The surface this nanobody covers on the twitching motility protein PilT from Paenibacillus is mostly helical, with short loops at its edges. Nonpolar side chains sit among serines and charged residues, and the binder reaches them mainly through CDR3.

Target sequence: MIGTVVTLSRFLLDTNVCIYCLDGNPKIINYLGDIIRNPHNELILSVITEAELFSSTKVYNNPSLKAEISSFIDSTDEVKEITREIACTAGEIRAYFHQNLGKKIKLPDALIAATAIHLKATLVSNNDRDFTDALSRYETVYYNPVK

Starting nanobody: QVQLVESGGGPVEAGGSLRLSCAASGRGFDKYSIAWFRQAPGKEREFLSVLSNTGDASSIADSVKGRFTMSRDPAKITVYLQMNGLKPEDTAVYYCAAIKLYTSYIVSRPEYYDDWGQGTQVTVSS

Predicted starting complex, target first:
């Protein structure tokens, strides 16, 4: 039996990539610019990233910057909420770090990794240290567009 | 993909005004930012203006600031470019184009747009 599979390629952007994009980093602009031209590609953010982008006092006090950030977020294909399944996976990632690596991963990063796992999305970030290990037991792709 | 149709071009005397329209259709057209570009003979496409899909953010090129204004109807079906104080150097084909991701650094670059209208000619006489 042959089925025609319509496959969406999903990209979960970590906060640092979003900041580089909003700051006009040429590598990130070119990378995301190419991705958005393919209608089968989806750009996804976590609600964690939404919270982090609004967290600075600079953004809080600047309506124009706040509007640009809101427009950036709202122009993505999805802002993914934290489900109980994502939360559970994030906890398991943190236990793995503690038990097997003797180190900690911050909860927001574990939640981002877990979100990419559950979406079957490529995690796009400049945090190789944590995300290489966080995703090591999963088939989730990690990509660093800054390197 | 988004389909776009421009209208409202034509001849106009210097100092005059025109209002261009861009009608958008297709699946998910309300998730797209809409921009205006123009292309004069022998030149590359020039960014003029963009309005984010929510209308909360916008940008306009310095070359037309104060003369051109962009707006969108409440249904997000039609985007307008109001052009005042027209000059002979504004003579060009005017295009609207659609893009999914809004940042000021991406939306001004024509190479990232795949959804373009056919264009409408604006000719400004002395």
């Amino acid at each position: 039996m042959i089925g025609t599979v319509v496959t969406l390629s999903r990209f979960l952007l970590d906060t640092n990539v979003c900041i580089y994009c909003l700051d006009g980093n040429p590598k990130i602009i070119n990378y995301l610019g190419d991705i958005i031209r393919n209608p089968h590609n989806e750009l996804i953010l976590s609600v964690i990233t939404e919270a982090e982008l609004f967290s600075s006092t600079k953004v809080y006090n600047n309506p124009s910057l706040k509007a640009e950030i809101s427009s950036f977020i709202d122009s993505t294909d999805e802002v993914k909420e934290i489900t109980r399944e994502i939360a559970c996976t994030a906890g398991e990632i943190r236990a793995y770090f503690h038990q097997n690596l003797g180190k900690k991963i911050k909860l927001p990063d574990a939640l981002i990794a877990a979100t990419a796992i559950h979406l079957k999305a490529t995690l796009v970030s400049n945090n190789d240290r944590d995300f290489t290990d966080a995703l090591s037991r999963y088939e989730t792709v990690y990509y660093n567009p800054v390197k | 993909q988004v389909q776009l149709v421009e209208s409202g071009g034509g001849p106009v005397e210097a100092g005059g005004s025109l209002r261009l329209s861009c009608a958008a259709s297709g699946r998910g057209f309300d998730k797209y930012s809409i921009a205006w570009f123009r292309q004069a003979p022998g030149k590359e496409r020039e960014f003029l203006s963009v309005l984010s899909n929510t209308g909360d953010a916008s940008s306009i090129a310095d070359s037309v600031k104060g003369r051109f204004t962009m707006s969108r109807d409440p249904a997000k079906i039609t985007v307008y470019l109001q052009m005042n104080g027209l000059k002979p150097e504004d003579t060009a084909v005017y295009y609207c184009a659609a893009i999914k991701l809004y940042t000021s650094y991406i939306v001004s670059r024509p190479e990232y747009y795949d959804d373009w209208g056919q264009g409408t000619q604006v000719t400004v006489s002395s």

Numbering runs sequentially along each chain, without an antibody scheme. Every structure and outcome here comes from computation, and none has been checked by experiment. Each candidate is made from the best design so far and compared with it.

## Candidate 1: Y102F

Y102F, in CDR3, is predicted to be harmful. Like tyrosine, phenylalanine rests against the target's Ser71 and makes a backbone hydrogen bond to Ser75. Nearby, however, binder Ser104 loses its hydrogen bond to target Glu68. The missing hydroxyl may matter indirectly, by helping to position the loop. Tyr102 stays.

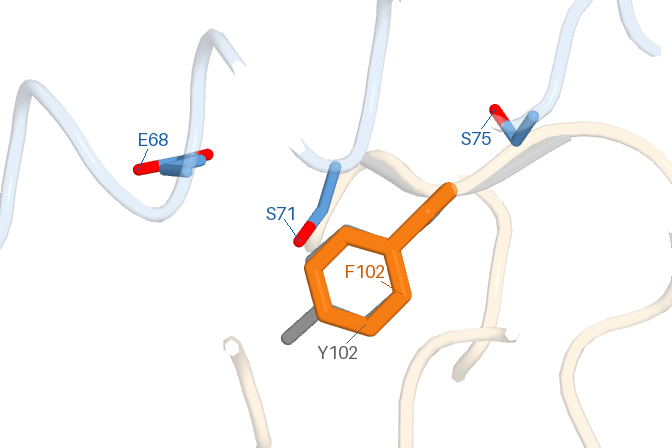
Y102F beside target Glu68, Ser71 and Ser75, with the old side chain gray, the new one orange and the target's residues blue. Only one of the repeated predictions is pictured each time, with dashes for its possible hydrogen bonds; the text goes by what most predictions agree on, which may be fewer bonds.

## Candidate 2: T103I

The CDR3 mutation T103I is predicted to be helpful. Both side chains lie against the target's Cys21 and Phe72, but isoleucine replaces a hydroxyl with more hydrocarbon, which probably suits these nonpolar neighbours. Binder Ile106 also reaches target Leu32, while binder Thr54 leaves target Asp74. This becomes the best design so far.

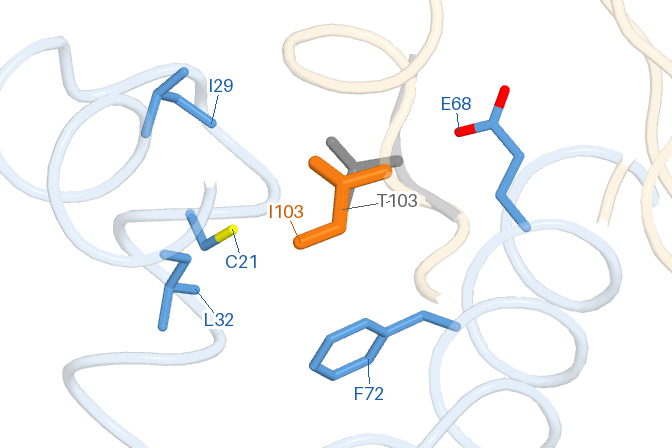
T103I among target Cys21, Ile29, Leu32, Glu68 and Phe72.

## Candidate 3: K100S and L101F

Together, K100S and L101F in CDR3 are predicted to be harmful. Serine gives up the lysine's salt bridge to target Asp77 and only grazes Ser75. Phenylalanine keeps the leucine's contacts with target Ile36, Leu43 and Phe72 and adds Leu32 and Ser75. Elsewhere, contacts with target Glu68 appear, while binder Ile99 and Asp114 lose packing against Ile36 and Arg37, respectively. Either mutation could be responsible, and neither is kept.

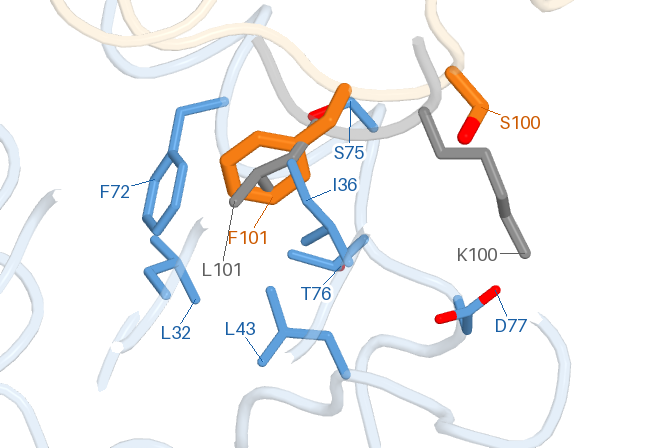
K100S and L101F with target Leu32, Ile36, Leu43, Phe72, Ser75, Thr76 and Asp77.

## Candidate 4: Y105T

Y105T, also in CDR3, is predicted to be harmless, with no real gain. Tyrosine covers the target's Asp23, Gly24 and Ile29, whereas the smaller threonine just brushes Asp23 and Gly24. The binder shifts: its Asn53 takes over from Ser52 in hydrogen bonding to target Ser71, and its Lys100 loses the salt bridge to Asp77. Gains and losses may cancel. The design keeps Tyr105.

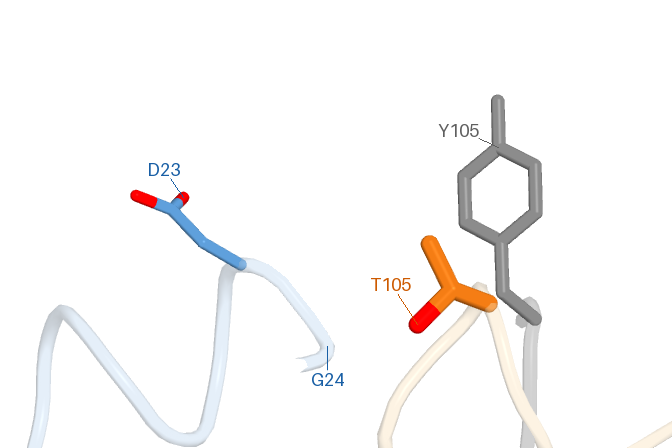
Y105T near target Asp23 and Gly24, with the old binder laid onto the new pose.

## Candidate 5: Y105L

At the same position, Y105L is predicted to be neutral. Of the tyrosine's target partners, leucine retains only Asp23. Other contacts rearrange, with binder Ala57 meeting target Ala67 and binder Ile103 leaving Phe72, for example. An aromatic ring appears dispensable here, but the mutation offers no advantage and is set aside.

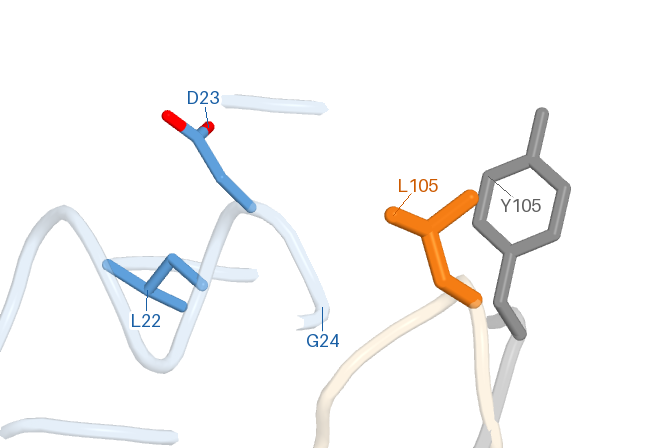
Y105L near target Leu22, Asp23 and Gly24, with the old binder laid onto the new pose.

## Candidate 6: Y102D

The prediction for Y102D in CDR3 is that it is harmful. Aspartate preserves the packing on target Ser71 and the backbone bond to Ser75, and adds a hydrogen bond to Ser71. Meanwhile binder Ser52 loses its own bond to that serine, and binder Ile106 leaves target Leu32. The new bond may simply displace an old one, while placing a negative charge near the target's acidic Glu68. Tyrosine is retained.

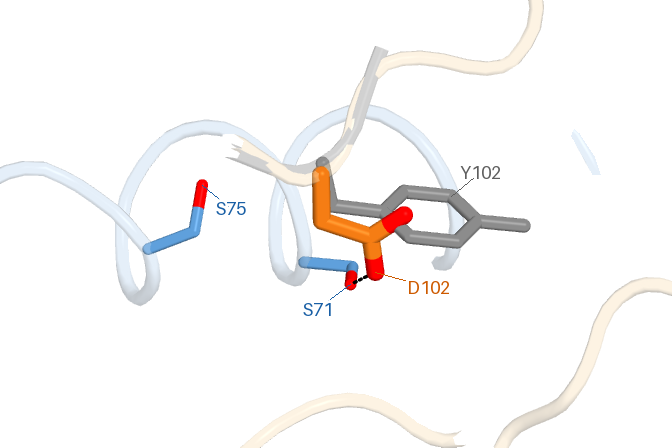
Y102D with target Ser71 and Ser75.

## Candidate 7: D56W

In CDR2, D56W is predicted to be harmless but no improvement. Aspartate and tryptophan both only skim the target's Ala67 and Ser71. Such a large change in size and charge probably passes unnoticed because the side chain is so little engaged. Asp56 remains.

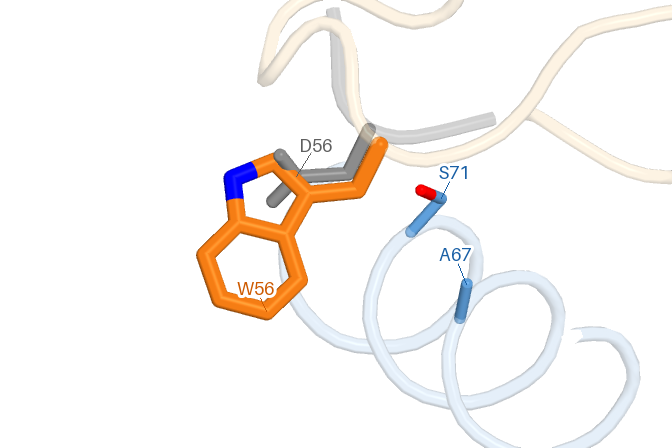
D56W beside target Ala67 and Ser71.

## Candidate 8: Y105F

Y105F, back in CDR3, is predicted to be harmful. Phenylalanine covers the same target residues as tyrosine: Asp23, Gly24 and Ile29. The contacts do not explain the result, and the lost hydroxyl is not a sufficient reason, since leucine also lacks one and is tolerated. The mutation is dropped.

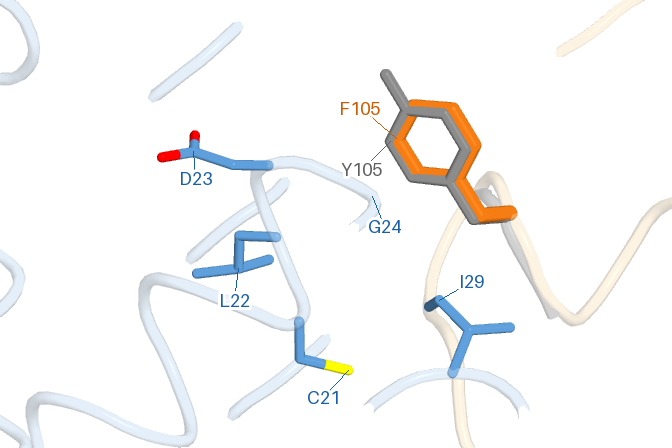
Y105F with target Cys21, Leu22, Asp23, Gly24 and Ile29.

## Candidate 9: K100V and S104R

The CDR3 pair K100V and S104R is predicted to be helpful. Valine exchanges the salt bridge to target Asp77 for packing against Ile36 and Arg37 and a backbone hydrogen bond to Ser75. Binder Ser104 has no steady partner by this stage, whereas arginine lies along target Glu68, forming a salt bridge and a backbone hydrogen bond.

The pose also moves. Binder Asn53 replaces Ser52 at target Ser71, while binder Ile99 and Leu101 lose Ile36 and Leu43, respectively. Each new side chain looks suited to its surroundings, but the credit cannot be divided. Both are carried forward in the best design so far.

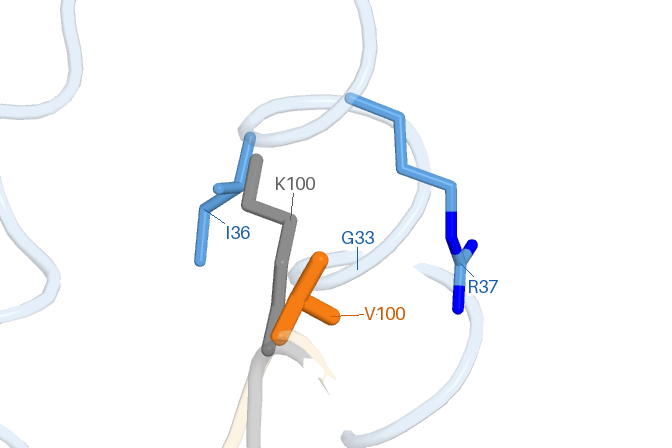
K100V with target Gly33, Ile36 and Arg37, with the old binder laid onto the new pose.

## Candidate 10: Y112I

Y112I, late in CDR3, is predicted to be very harmful. In the current pose the tyrosine leans on target Ile29. With isoleucine, no reliable binding arrangement emerges, so there are no new contacts to interpret. The ring may support the shape of CDR3 as well as touching the target. Tyr112 is kept.

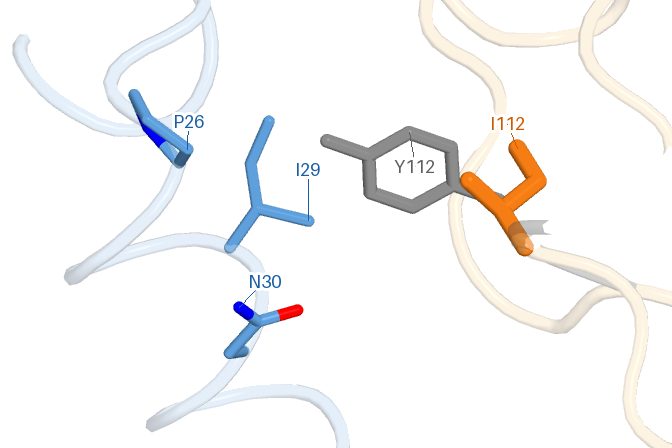
Y112I near target Pro26, Ile29 and Asn30, with the variant laid onto the earlier design's pose.

## Candidate 11: Y102W and I103T

Combining Y102W with I103T in CDR3 is predicted to be strongly harmful. Tyr102 now only brushes the target's Glu68 and Ser71. Tryptophan presses against these and Phe72, with hydrogen bonds to Glu68 and Ser75. Threonine keeps target Cys21 but swaps the isoleucine's Leu22 and Ile29 for Phe72. The binder shifts, and its Asn53 loses hold of target Ser71.

Undoing the helpful T103I plausibly contributes, though the bulky tryptophan may too. A residue can gain contacts while the whole interface suffers. Neither mutation is retained.

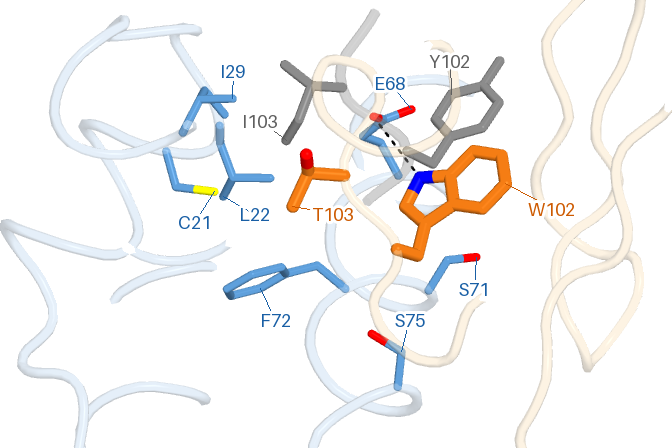
Y102W and I103T with target Cys21, Leu22, Ile29, Glu68, Ser71, Phe72 and Ser75.

## Candidate 12: A57S

A57S in CDR2 is predicted to be harmful. The binder's alanine sits against target Ala67, while serine makes only glancing contact with Ser64, Ala67 and Glu68. A small nonpolar contact seems to be traded for a hydroxyl without a firm partner. Ala57 stays.

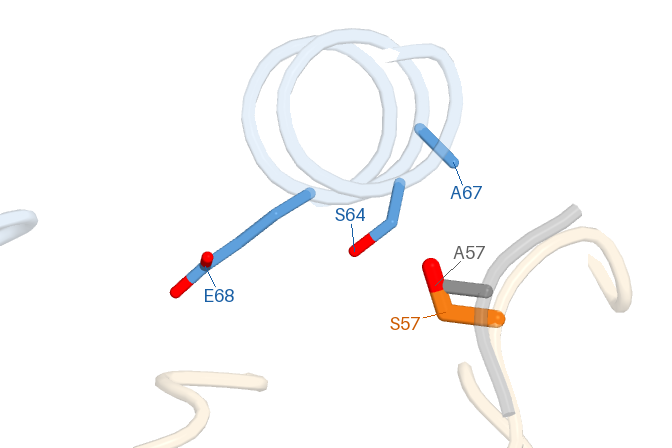
A57S near target Ser64, Ala67 and Glu68.

## Candidate 13: S52Y

The CDR2 mutation S52Y is predicted to be severely harmful. Serine hardly reaches target Ser71 in this pose, and tyrosine spreads across Ala67, Glu68 and Ser71. However, binder Asn53 loses a hydrogen bond to target Asp74, and binder Ala57 loses Ala67. The ring probably crowds its neighbours away from the helix, so serine is retained.

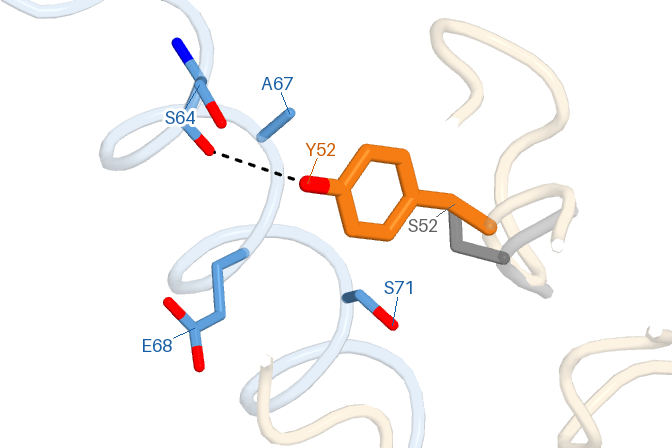
S52Y with target Ser64, Ala67, Glu68 and Ser71.

## Candidate 14: K31Y

In CDR1, K31Y is predicted to be very harmful. Lysine hydrogen bonds to the backbone of target Asp74 and Thr76, where a helix gives way to a loop. Tyrosine makes neither bond and merely grazes Asp77. The pose shifts, with binder Ser52 replacing Asn53 at target Ser71. Exposed carbonyls at a helix end suit a flexible, positively charged donor, a role tyrosine apparently cannot fill. Lys31 remains.

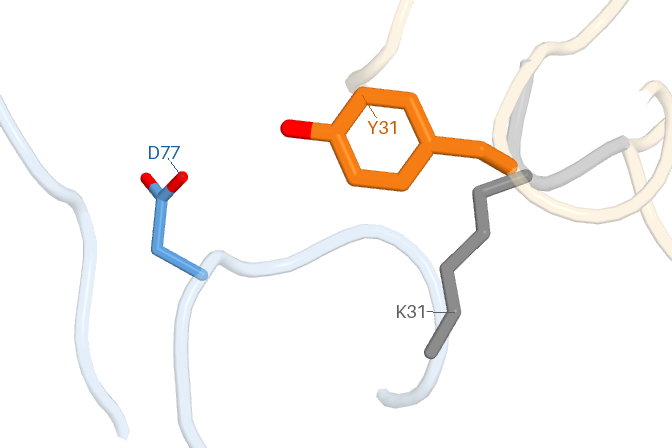
K31Y near target Asp77, with the old binder laid onto the new pose.

## Candidate 15: R104E

Reversing a CDR3 charge with R104E is predicted to be harmful. The backbone hydrogen bond to target Glu68 survives, but the salt bridge and packing disappear, and binder Asn53 loses its bond to the backbone of target Ser71. Facing one acid with another is the likely problem. This supports keeping arginine, although it does not show how much of the earlier paired gain came from it.

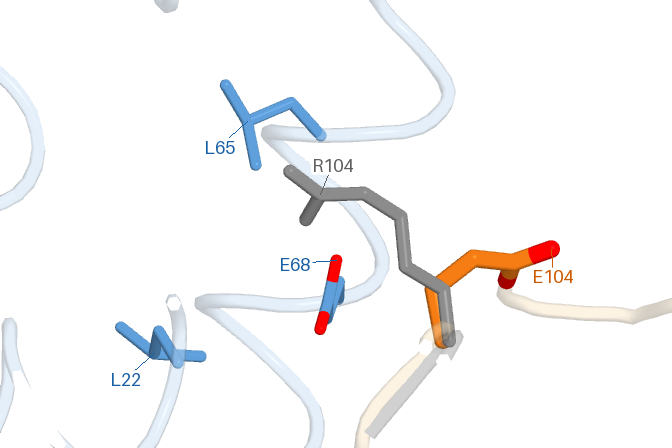
R104E with target Leu22, Leu65 and Glu68.

## Candidate 16: Y32R

Y32R in CDR1 is predicted to be helpful. Tyrosine has no consistent contact with the target, and arginine only brushes Ile36, so direct contacts do not account for the gain. An effect on loop shape or overall charge is possible. The mutation is kept.

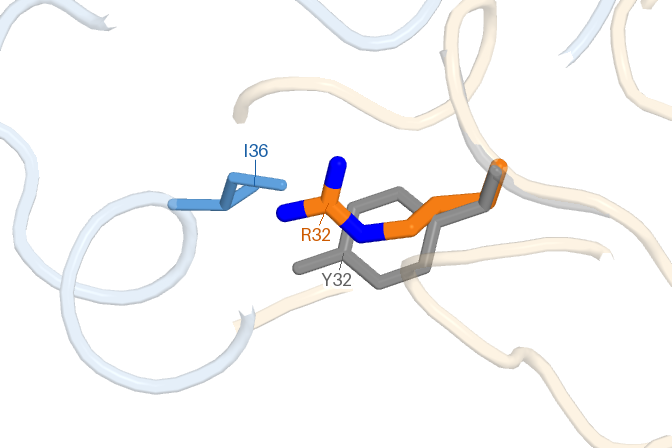
Y32R beside target Ile36.

## The resulting design

The best design overall carries Y32R, K100V, T103I and S104R. It is predicted to be much better than the starting nanobody, with a confidently modelled interface.

Final nanobody: QVQLVESGGGPVEAGGSLRLSCAASGRGFDKRSIAWFRQAPGKEREFLSVLSNTGDASSIADSVKGRFTMSRDPAKITVYLQMNGLKPEDTAVYYCAAIVLYIRYIVSRPEYYDDWGQGTQVTVSS

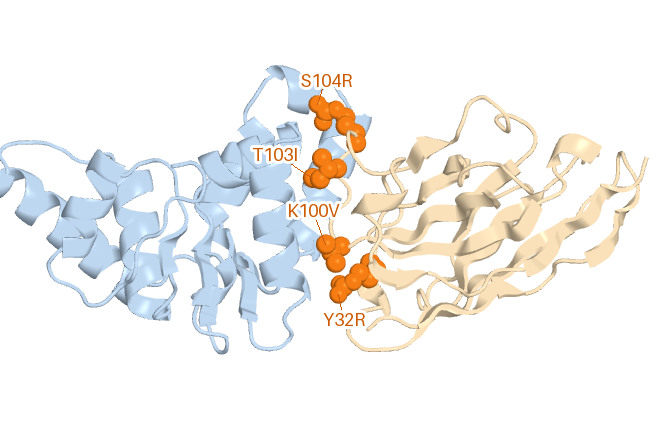
The final complex, with the target pale blue, the binder pale orange and the side chains that differ from the start as orange spheres.

## What this target wants

The predictions favor nonpolar CDR3 side chains over the target's hydrophobic patch. Binder Ile103 meets Cys21, Leu22 and Ile29, Leu101 meets Leu32, Ile36 and Phe72, and Val100 meets Ile36 and Arg37. Binder Ile106 and Tyr112 add cover over Ile29. Of these, isoleucine at 103 and tyrosine at 112 have direct support from single mutations.

Around that patch, the predictions favor matched polar partners. Binder Lys31 bonds to the backbone of Asp74 and Thr76, Asn53 bonds to Ser71 and Ser75, and Asp114 pairs with Arg37. Binder Arg104 pairs with Glu68, despite lying close to the target's like-charged Lys58. Small residues suit binder positions 52 and 57, with serine preferred at the former and alanine at the latter. Arginine at 32 and tyrosine at 102 are also favored, for less clear reasons.

The changes to avoid, by these predictions, are tyrosine at 31 or 52, isoleucine at 112, an acid at 102 or 104, serine at 57 and phenylalanine at 102 or 105. Position 56 tolerates tryptophan, and 105 tolerates threonine or leucine, without benefit. An added contact is no guarantee of improvement, especially when neighbouring residues lose theirs.